Interviewer: The binder covers a helix of the target and the neighbouring loops, a surface of mixed hydrophobic and charged side chains. The target is a response regulatory domain-containing protein from a Chloroflexota bacterium.

Its sequence is: MSRARVLLLEDDMALRGLLHEALVAEDFDVLGFENVEDLRAAAADGGGDIIVADFWGGGQRTLLDSDRQEIQDLARMLPMILLTGRIWAAETSADELGARALIRKPFDLDDLLQTVEQIVQS

The starting 70-residue minibinder is: QEEIKKIFMRKFKKIEKYIENNPDIEVVEEEAAMVIYSIGKEYGLSSKEVAELFRFFFKIIKEILKRKRQ

Backbone model:
Amino acid sequence: MSRARVLLLEDDMALRGLLHEALVAEDFDVLGFENVEDLRAAAADGGGDIIVADFWGGGQRTLLDSDRQEIQDLARMLPMILLTGRIWAAETSADELGARALIRKPFDLDDLLQTVEQIVQS
Amino acid sequence: QEEIKKIFMRKFKKIEKYIENNPDIEVVEEEAAMVIYSIGKEYGLSSKEVAELFRFFFKIIKEILKRKRQ
């Protein structure tokens, strides 16, 4: 019996695979996505309990208004954890984006896993 | 396994030099992820074994970044 179902958004195949494996090792059920459209469809079908996303602001110093709106829309559908190493993360907060957590890279894998557990048990 | 960690460390040495020349954490993470993922596939590692390599990698990255700041 899995602890919860994580909808994982990450466009880099190798990193998506590693995060997938790390979550599965902790008995989470994981569905991986490389784009927002497929993630949104799965969330709308009731296909998950939490979103973990590493996606927005590739080379950008600030989030585009469209990216901010996209994050906020997804966060209204499901609890959301954002992962990022980008500068924009220092100029905003999880609350401003509607997310439950904003985790900056480099991060401790155990901190991510604990955050997922805390959110799904609340 | 000791042999898997040794293989990882040999491949990671190239990434360490890259970090010294280009400190973009997103690029470093993606390069390291590819190395770990390929080792996991090549040697048939379990999810728990892959997660342990992932943890090992983050310890190394944190140590490199700490040294670079000094």

What kind of evidence is there?

Designer: Every structure and every effect on binding here is computed, not measured.

Interviewer: The first step is A33G. In the binder's second helix, A33 rests against target A14, L15 and L18. What happens to affinity?

Designer: Predicted affinity decreases. Glycine only grazes target A14 and L18 and loses L15. Removing the methyl group probably leaves a gap and may loosen the helix.

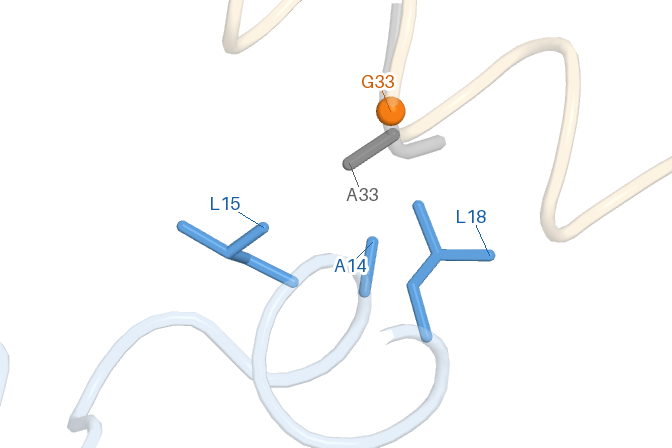
A33G beside target A14, L15 and L18, with the old side chain gray, the new one orange and target residues blue. Throughout, dashed lines are the polar contacts of just the one model drawn; only those that persist from model to model count as bonds in the text.

Interviewer: How does A33L, replacing that same alanine, stack up against the parent sequence, the best design so far?

Designer: Behind it, in the prediction. Leucine reaches target L15 and L18 but loses A14, and binder E26 loses its hydrogen bond to the backbone of target G85. The extra bulk may displace the helix, so alanine stays.

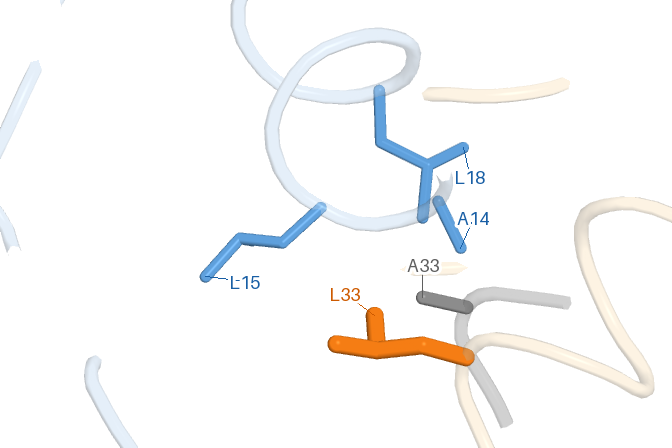
A33L with target A14, L15 and L18.

Interviewer: Binder E29 touches target L15 and forms a salt bridge with K105. S47, in the binder's third helix, hydrogen-bonds to target E21 and touches A25. Would E29Y with S47I hurt binding?

Designer: Yes, it's predicted to hurt. The tyrosine meets target K105, P106 and F107, hydrogen-bonding to the F107 backbone, and the isoleucine meets E21, V24 and A25. Both original polar interactions disappear, but either replacement could be responsible.

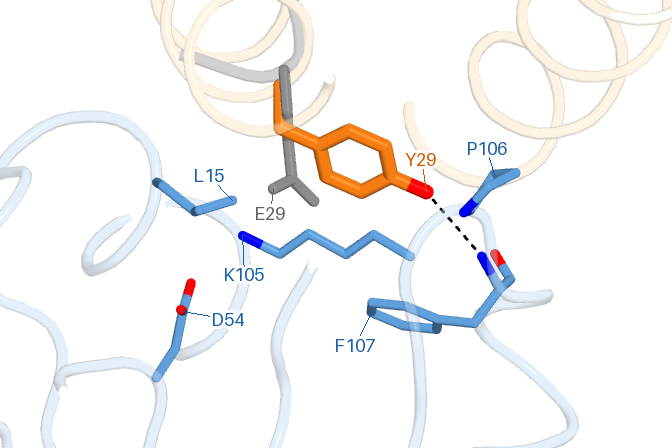
E29Y with target L15, D54, K105, P106 and F107.

Interviewer: Binder F54 sits among target L18, L19, A22 and L109. Is F54N a help, a hindrance or neither?

Designer: A large predicted hindrance, and the binder can't be placed reliably. A small polar amide probably cannot substitute for a ring in this hydrophobic patch.

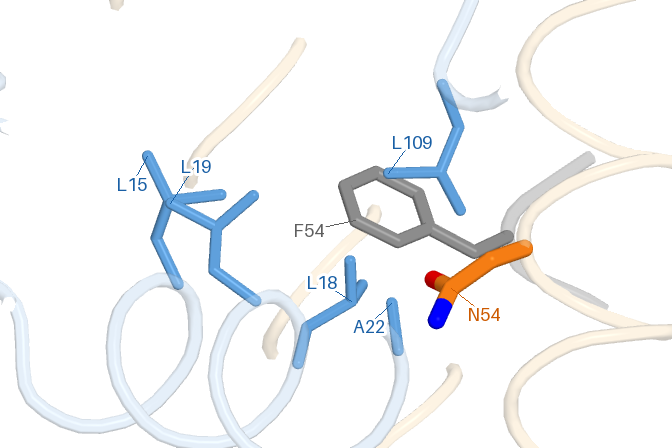
F54N with target L15, L18, L19, A22 and L109.

Interviewer: E29D shortens the binder side chain that reaches target L15 and K105, and K48A trims one that grazes target A25. Does binding go down?

Designer: Yes, predicted binding goes down. The aspartate touches target K105 without the salt bridge or the L15 contact, while the alanine still grazes A25. Keeping a charge without its partner may be costly, though neither replacement is isolated.

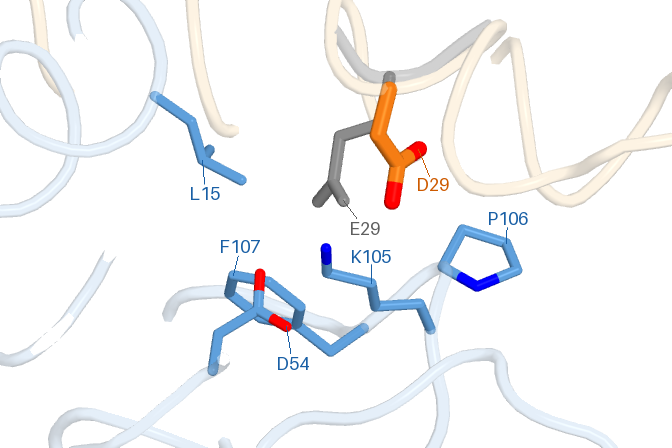
E29D with target L15, D54, K105, P106 and F107.

Interviewer: Binder A51 lies against target A22. What does A51W do to affinity?

Designer: Computed affinity decreases, and no dependable bound arrangement emerges. Tryptophan is probably too bulky where the helices approach so closely.

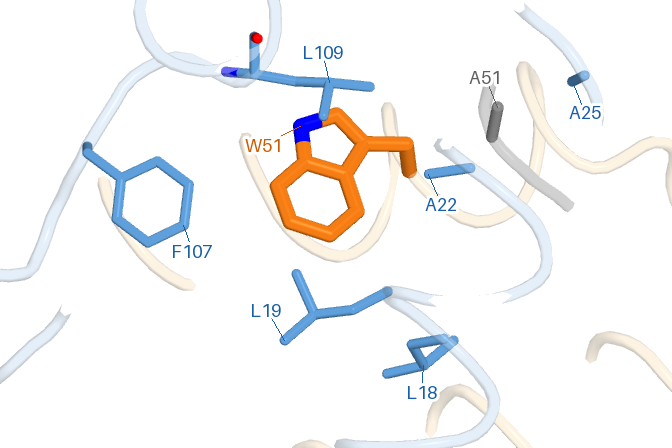
A51W with target L18, A22, A25 and L109.

Interviewer: L65, late in the binder's third helix, touches target P106. How does L65F compare with the parent sequence?

Designer: It's predicted to come out ahead, so it is kept. Phenylalanine still touches target P106, while binder E29 and F54 gain target F107, and binder F58 gains target L15. Aromatic rings often sit well against proline, which may help.

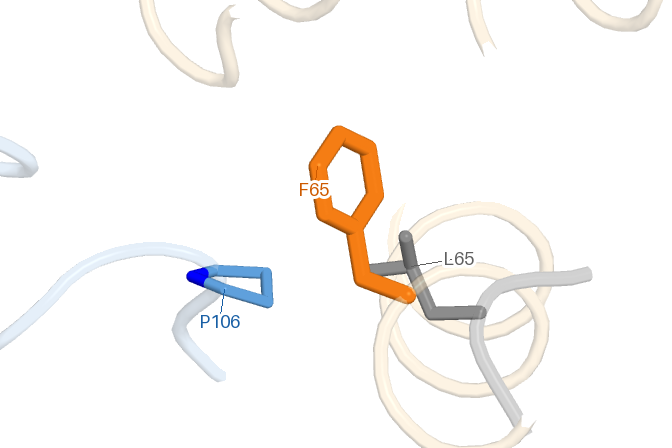
L65F with target P106.

Interviewer: Binder E30 touches target D12, with E10 and D11 nearby, and binder V50 touches target E21. Would E30K with V50I hurt?

Designer: No, it's expected to help, and both join the parent sequence. Each new side chain touches the same partner as before. Lysine plausibly relieves repulsion from the acidic cluster, but the larger isoleucine may contribute too.

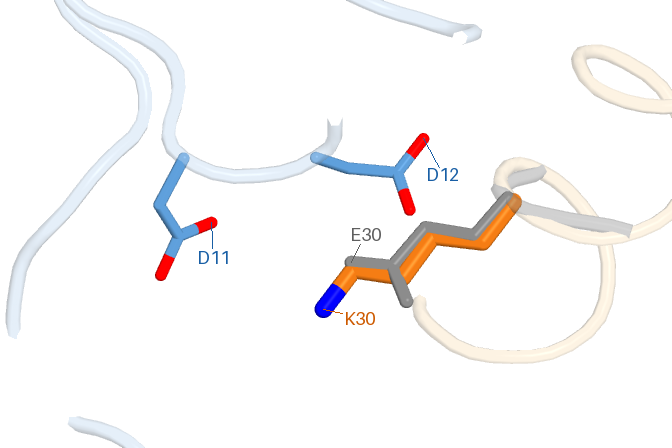
E30K with target D11 and D12.

Interviewer: Binder E29 now meets target K105 and F107, and binder F54 meets target L18, L19, A22, F107 and L109. What's your verdict on E29T with F54Y?

Designer: Neither help nor hindrance, as modelled, so the parent sequence stands. Threonine touches target L15 and K105 without a salt bridge. Tyrosine loses target L19 and A22 but hydrogen-bonds to the F107 backbone. Gains and losses may cancel.

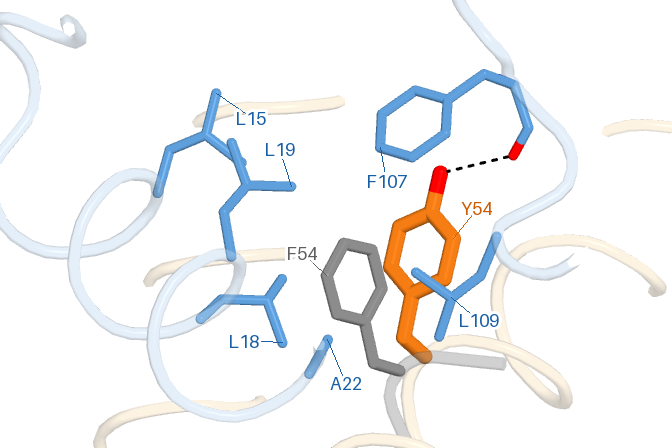
F54Y with target L18, L19, A22, F107 and L109.

Interviewer: Binder F58 contacts target L15 and F107. Does binding drop with F58Y?

Designer: Yes, it's predicted to drop. The ring trades target L15 for P106, binder Y37 loses target G17 and L18, and binder F54 loses target F107. In this sequence, the added hydroxyl seems to unsettle the fit.

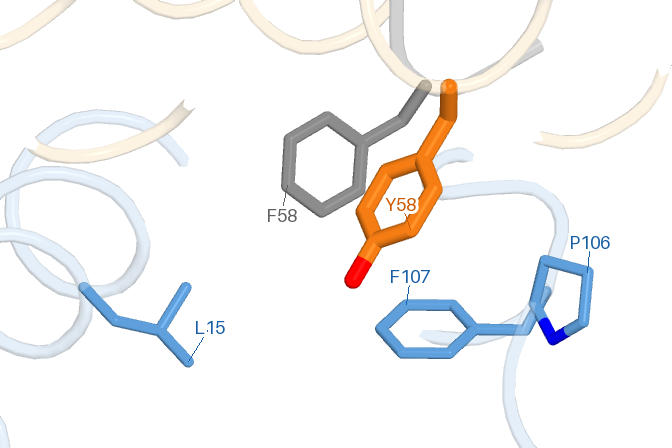
F58Y with target L15, P106 and F107.

Interviewer: Evaluate E29K, A51L, R55F and F58V together. On the target, the old residues touch, respectively, K105 and F107; A22; D110, through a salt bridge; and L15 and F107.

Designer: Predicted affinity falls sharply, leaving no trustworthy complex to inspect. Repulsion from target K105, crowding at A22, a lost salt bridge and a missing ring are all possible causes.

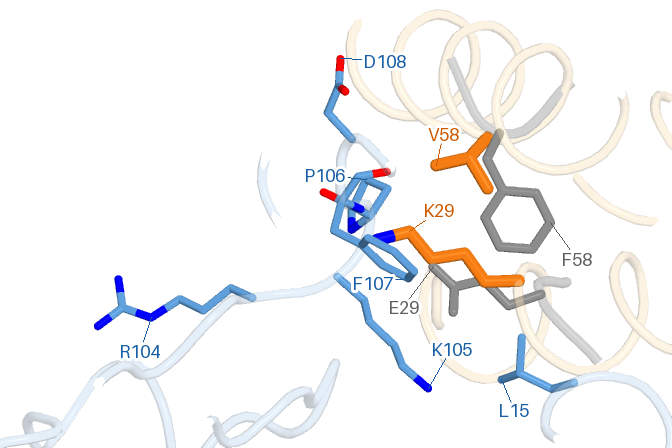
E29K and F58V, laid onto the earlier design's pose, with target L15, K105, P106 and F107.

Interviewer: Binder A32 has no steady target contact, and F54 occupies the patch around target L18 and L109. How does A32L with F54Y stack up?

Designer: Roughly level in the prediction, so neither is kept. Leucine also finds no steady partner, and tyrosine again bonds to the target's F107 backbone. Binder K41 gains a salt bridge to target E21 while binder E29 loses its own, perhaps an even trade.

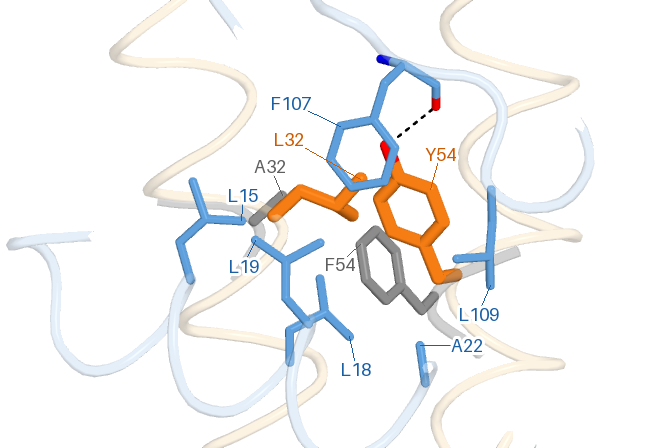
F54Y and A32L with target L18, A22, F107 and L109.

Interviewer: Would I25P, E29T, F54Y and F58Y together hurt? On the target, the isoleucine touches K105 and P106, the glutamate K105 and F107, and the two rings the hydrophobic surface around L15, L18 and F107.

Designer: No, they're predicted to help, and all four enter the parent sequence. Proline meets target G85 and K105, and threonine L15 and K105. Binder Y54 bonds to the target's F107 backbone, binder Y58 lies along target P106, F107 and D108, and binder F57 gains target P106. Proline often suits the start of a helix, and the tyrosines may fit better together, but this step can't separate those ideas.

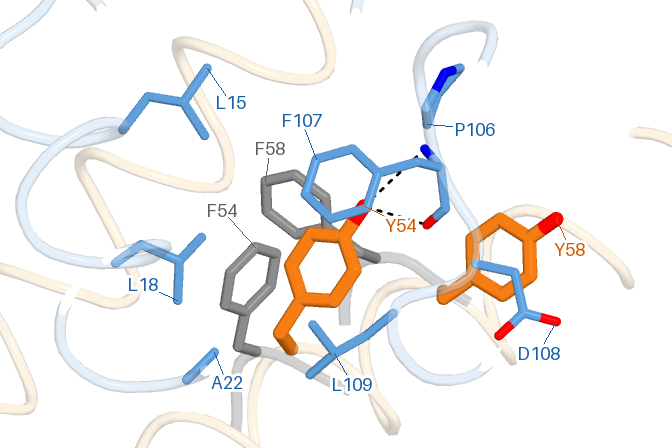
F54Y and F58Y with target L18, P106, F107, D108 and L109.

Interviewer: Binder V28 grazes target P106, and binder A51 still faces target A22. Is V28D with A51V a help or a hindrance?

Designer: A large hindrance, as computed. Aspartate makes no steady contact, while valine touches target A22 and L109. The contacts don't explain so large a drop, though crowding or a poorly placed charge might.

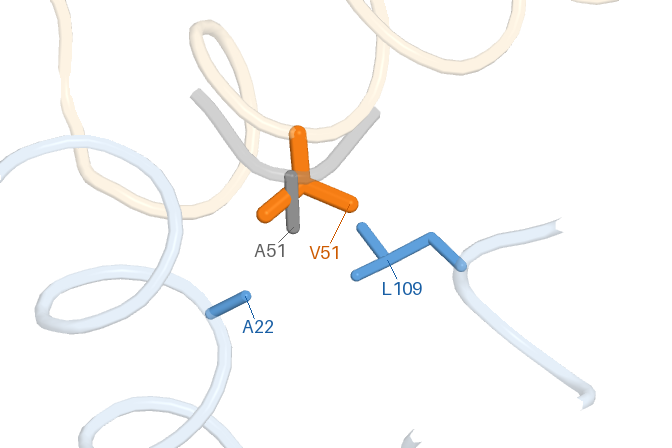
A51V with target A22 and L109.

Interviewer: Binder Y37 covers target A14 and G17, and binder Y54 meets target L18, F107 and L109. Does binding go down after Y37L with Y54I?

Designer: Yes, modelled binding goes down. Leucine keeps both partners and adds target L18, but isoleucine loses target F107 and the hydrogen bond. That suggests the ring at binder position 54 matters, without clearing Y37L.

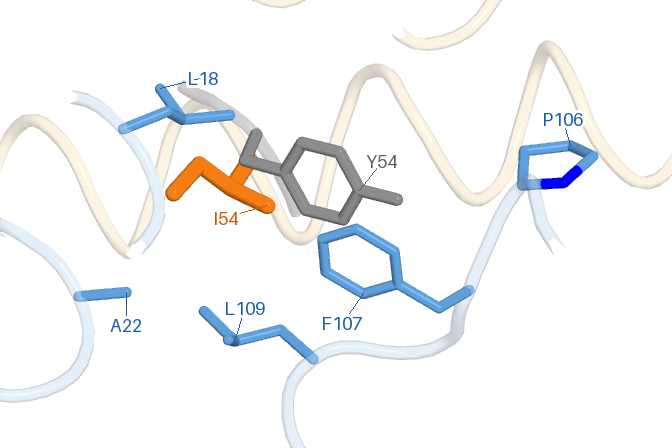
Y54I with target L18, F107 and L109.

Interviewer: Evaluate V28I, M34K, K48R and E52D. The valine and methionine only brush target P106 and A14, respectively, the lysine touches A25, and the glutamate has no steady partner.

Designer: There's no discernible effect on predicted affinity, so none is kept. Arginine adds a hydrogen bond to the target's A25 backbone and a salt bridge to its E26, while the others add nothing. Competition from water may make such peripheral bonds worth little.

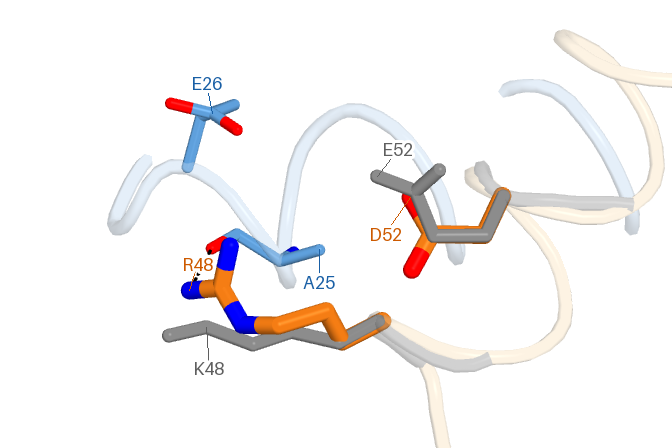
K48R and E52D with target A25 and E26.

Interviewer: How do V28I, M34Q, S47T and R55M compare with the parent sequence? The first two sites brush target P106 and A14. The serine bonds to target E21 and touches A25, and the arginine touches L109 and pairs with D110.

Designer: Far behind it, by prediction. Isoleucine and glutamine remain marginal. Threonine loses the hydrogen bond and target A25, and methionine touches target D108 and L109 without the salt bridge. Losing those polar anchors is a likely cause, though their shares are unknown.

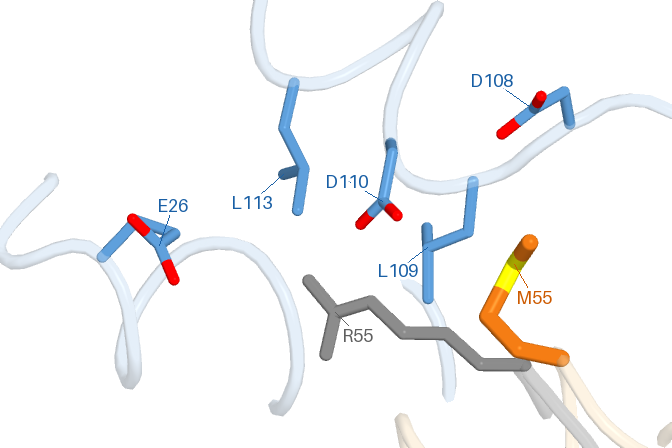
R55M with target E26, D108, L109, D110 and L113.

Interviewer: Would V28I alone hurt, given the valine's slight contact with target P106?

Designer: No, it's predicted to have no real effect, so valine stays. Isoleucine sits more fully against target P106, apparently without benefit. That points to the other replacements in the previous step.

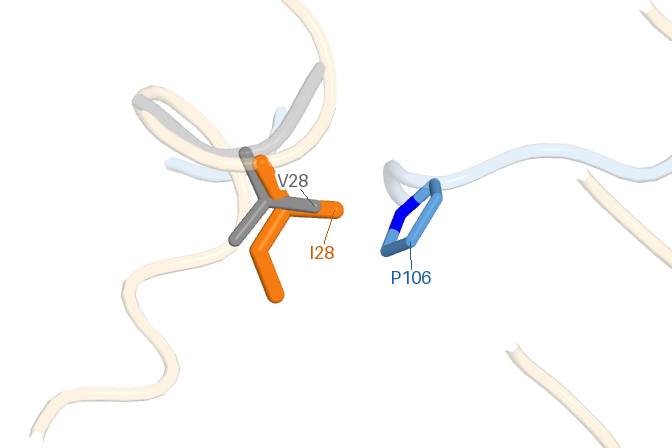
V28I with target P106.

Interviewer: Which design is best overall?

Designer: The one carrying I25P, E29T, E30K, V50I, F54Y, F58Y and L65F. It is predicted to bind far better than the start, with a confidently modelled interface.

Its sequence is: QEEIKKIFMRKFKKIEKYIENNPDPEVVTKEAAMVIYSIGKEYGLSSKEIAELYRFFYKIIKEIFKRKRQ

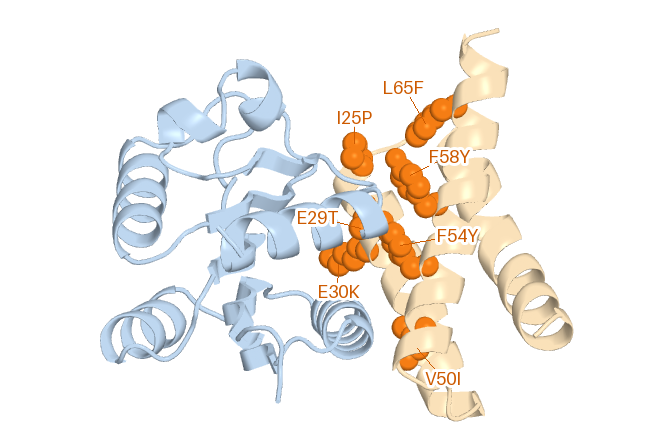
The whole final complex, with the target pale blue, the binder pale orange and side chains that differ from the start as orange spheres.

Interviewer: What does this target want from a binder?

Designer: The predictions favor aromatic rings at binder positions 54 and 58, covering target L18 and the stretch from P106 to L109. Tyrosines at both do well alongside binder P25 and T29, although F58Y alone does worse. Phenylalanine is favored over leucine at 65, even though it isn't among the final design's direct contacts.

Around that core, the best model pairs binder E26 with target R86 and K105, binder S47 with target E21, and binder R55 with target D110. Lysine at binder position 30, beside the target's acidic loop, is favored together with isoleucine at 50.

The predictions also favor keeping alanine at binder positions 33 and 51, where the helices meet closely. They argue against glycine or leucine at 33, and every variant that enlarges 51, removes the ring at 54 or replaces S47 or R55 fares worse, though often with other replacements present. Extra contacts at the rim, as at 28 and 48, bring no predicted gain.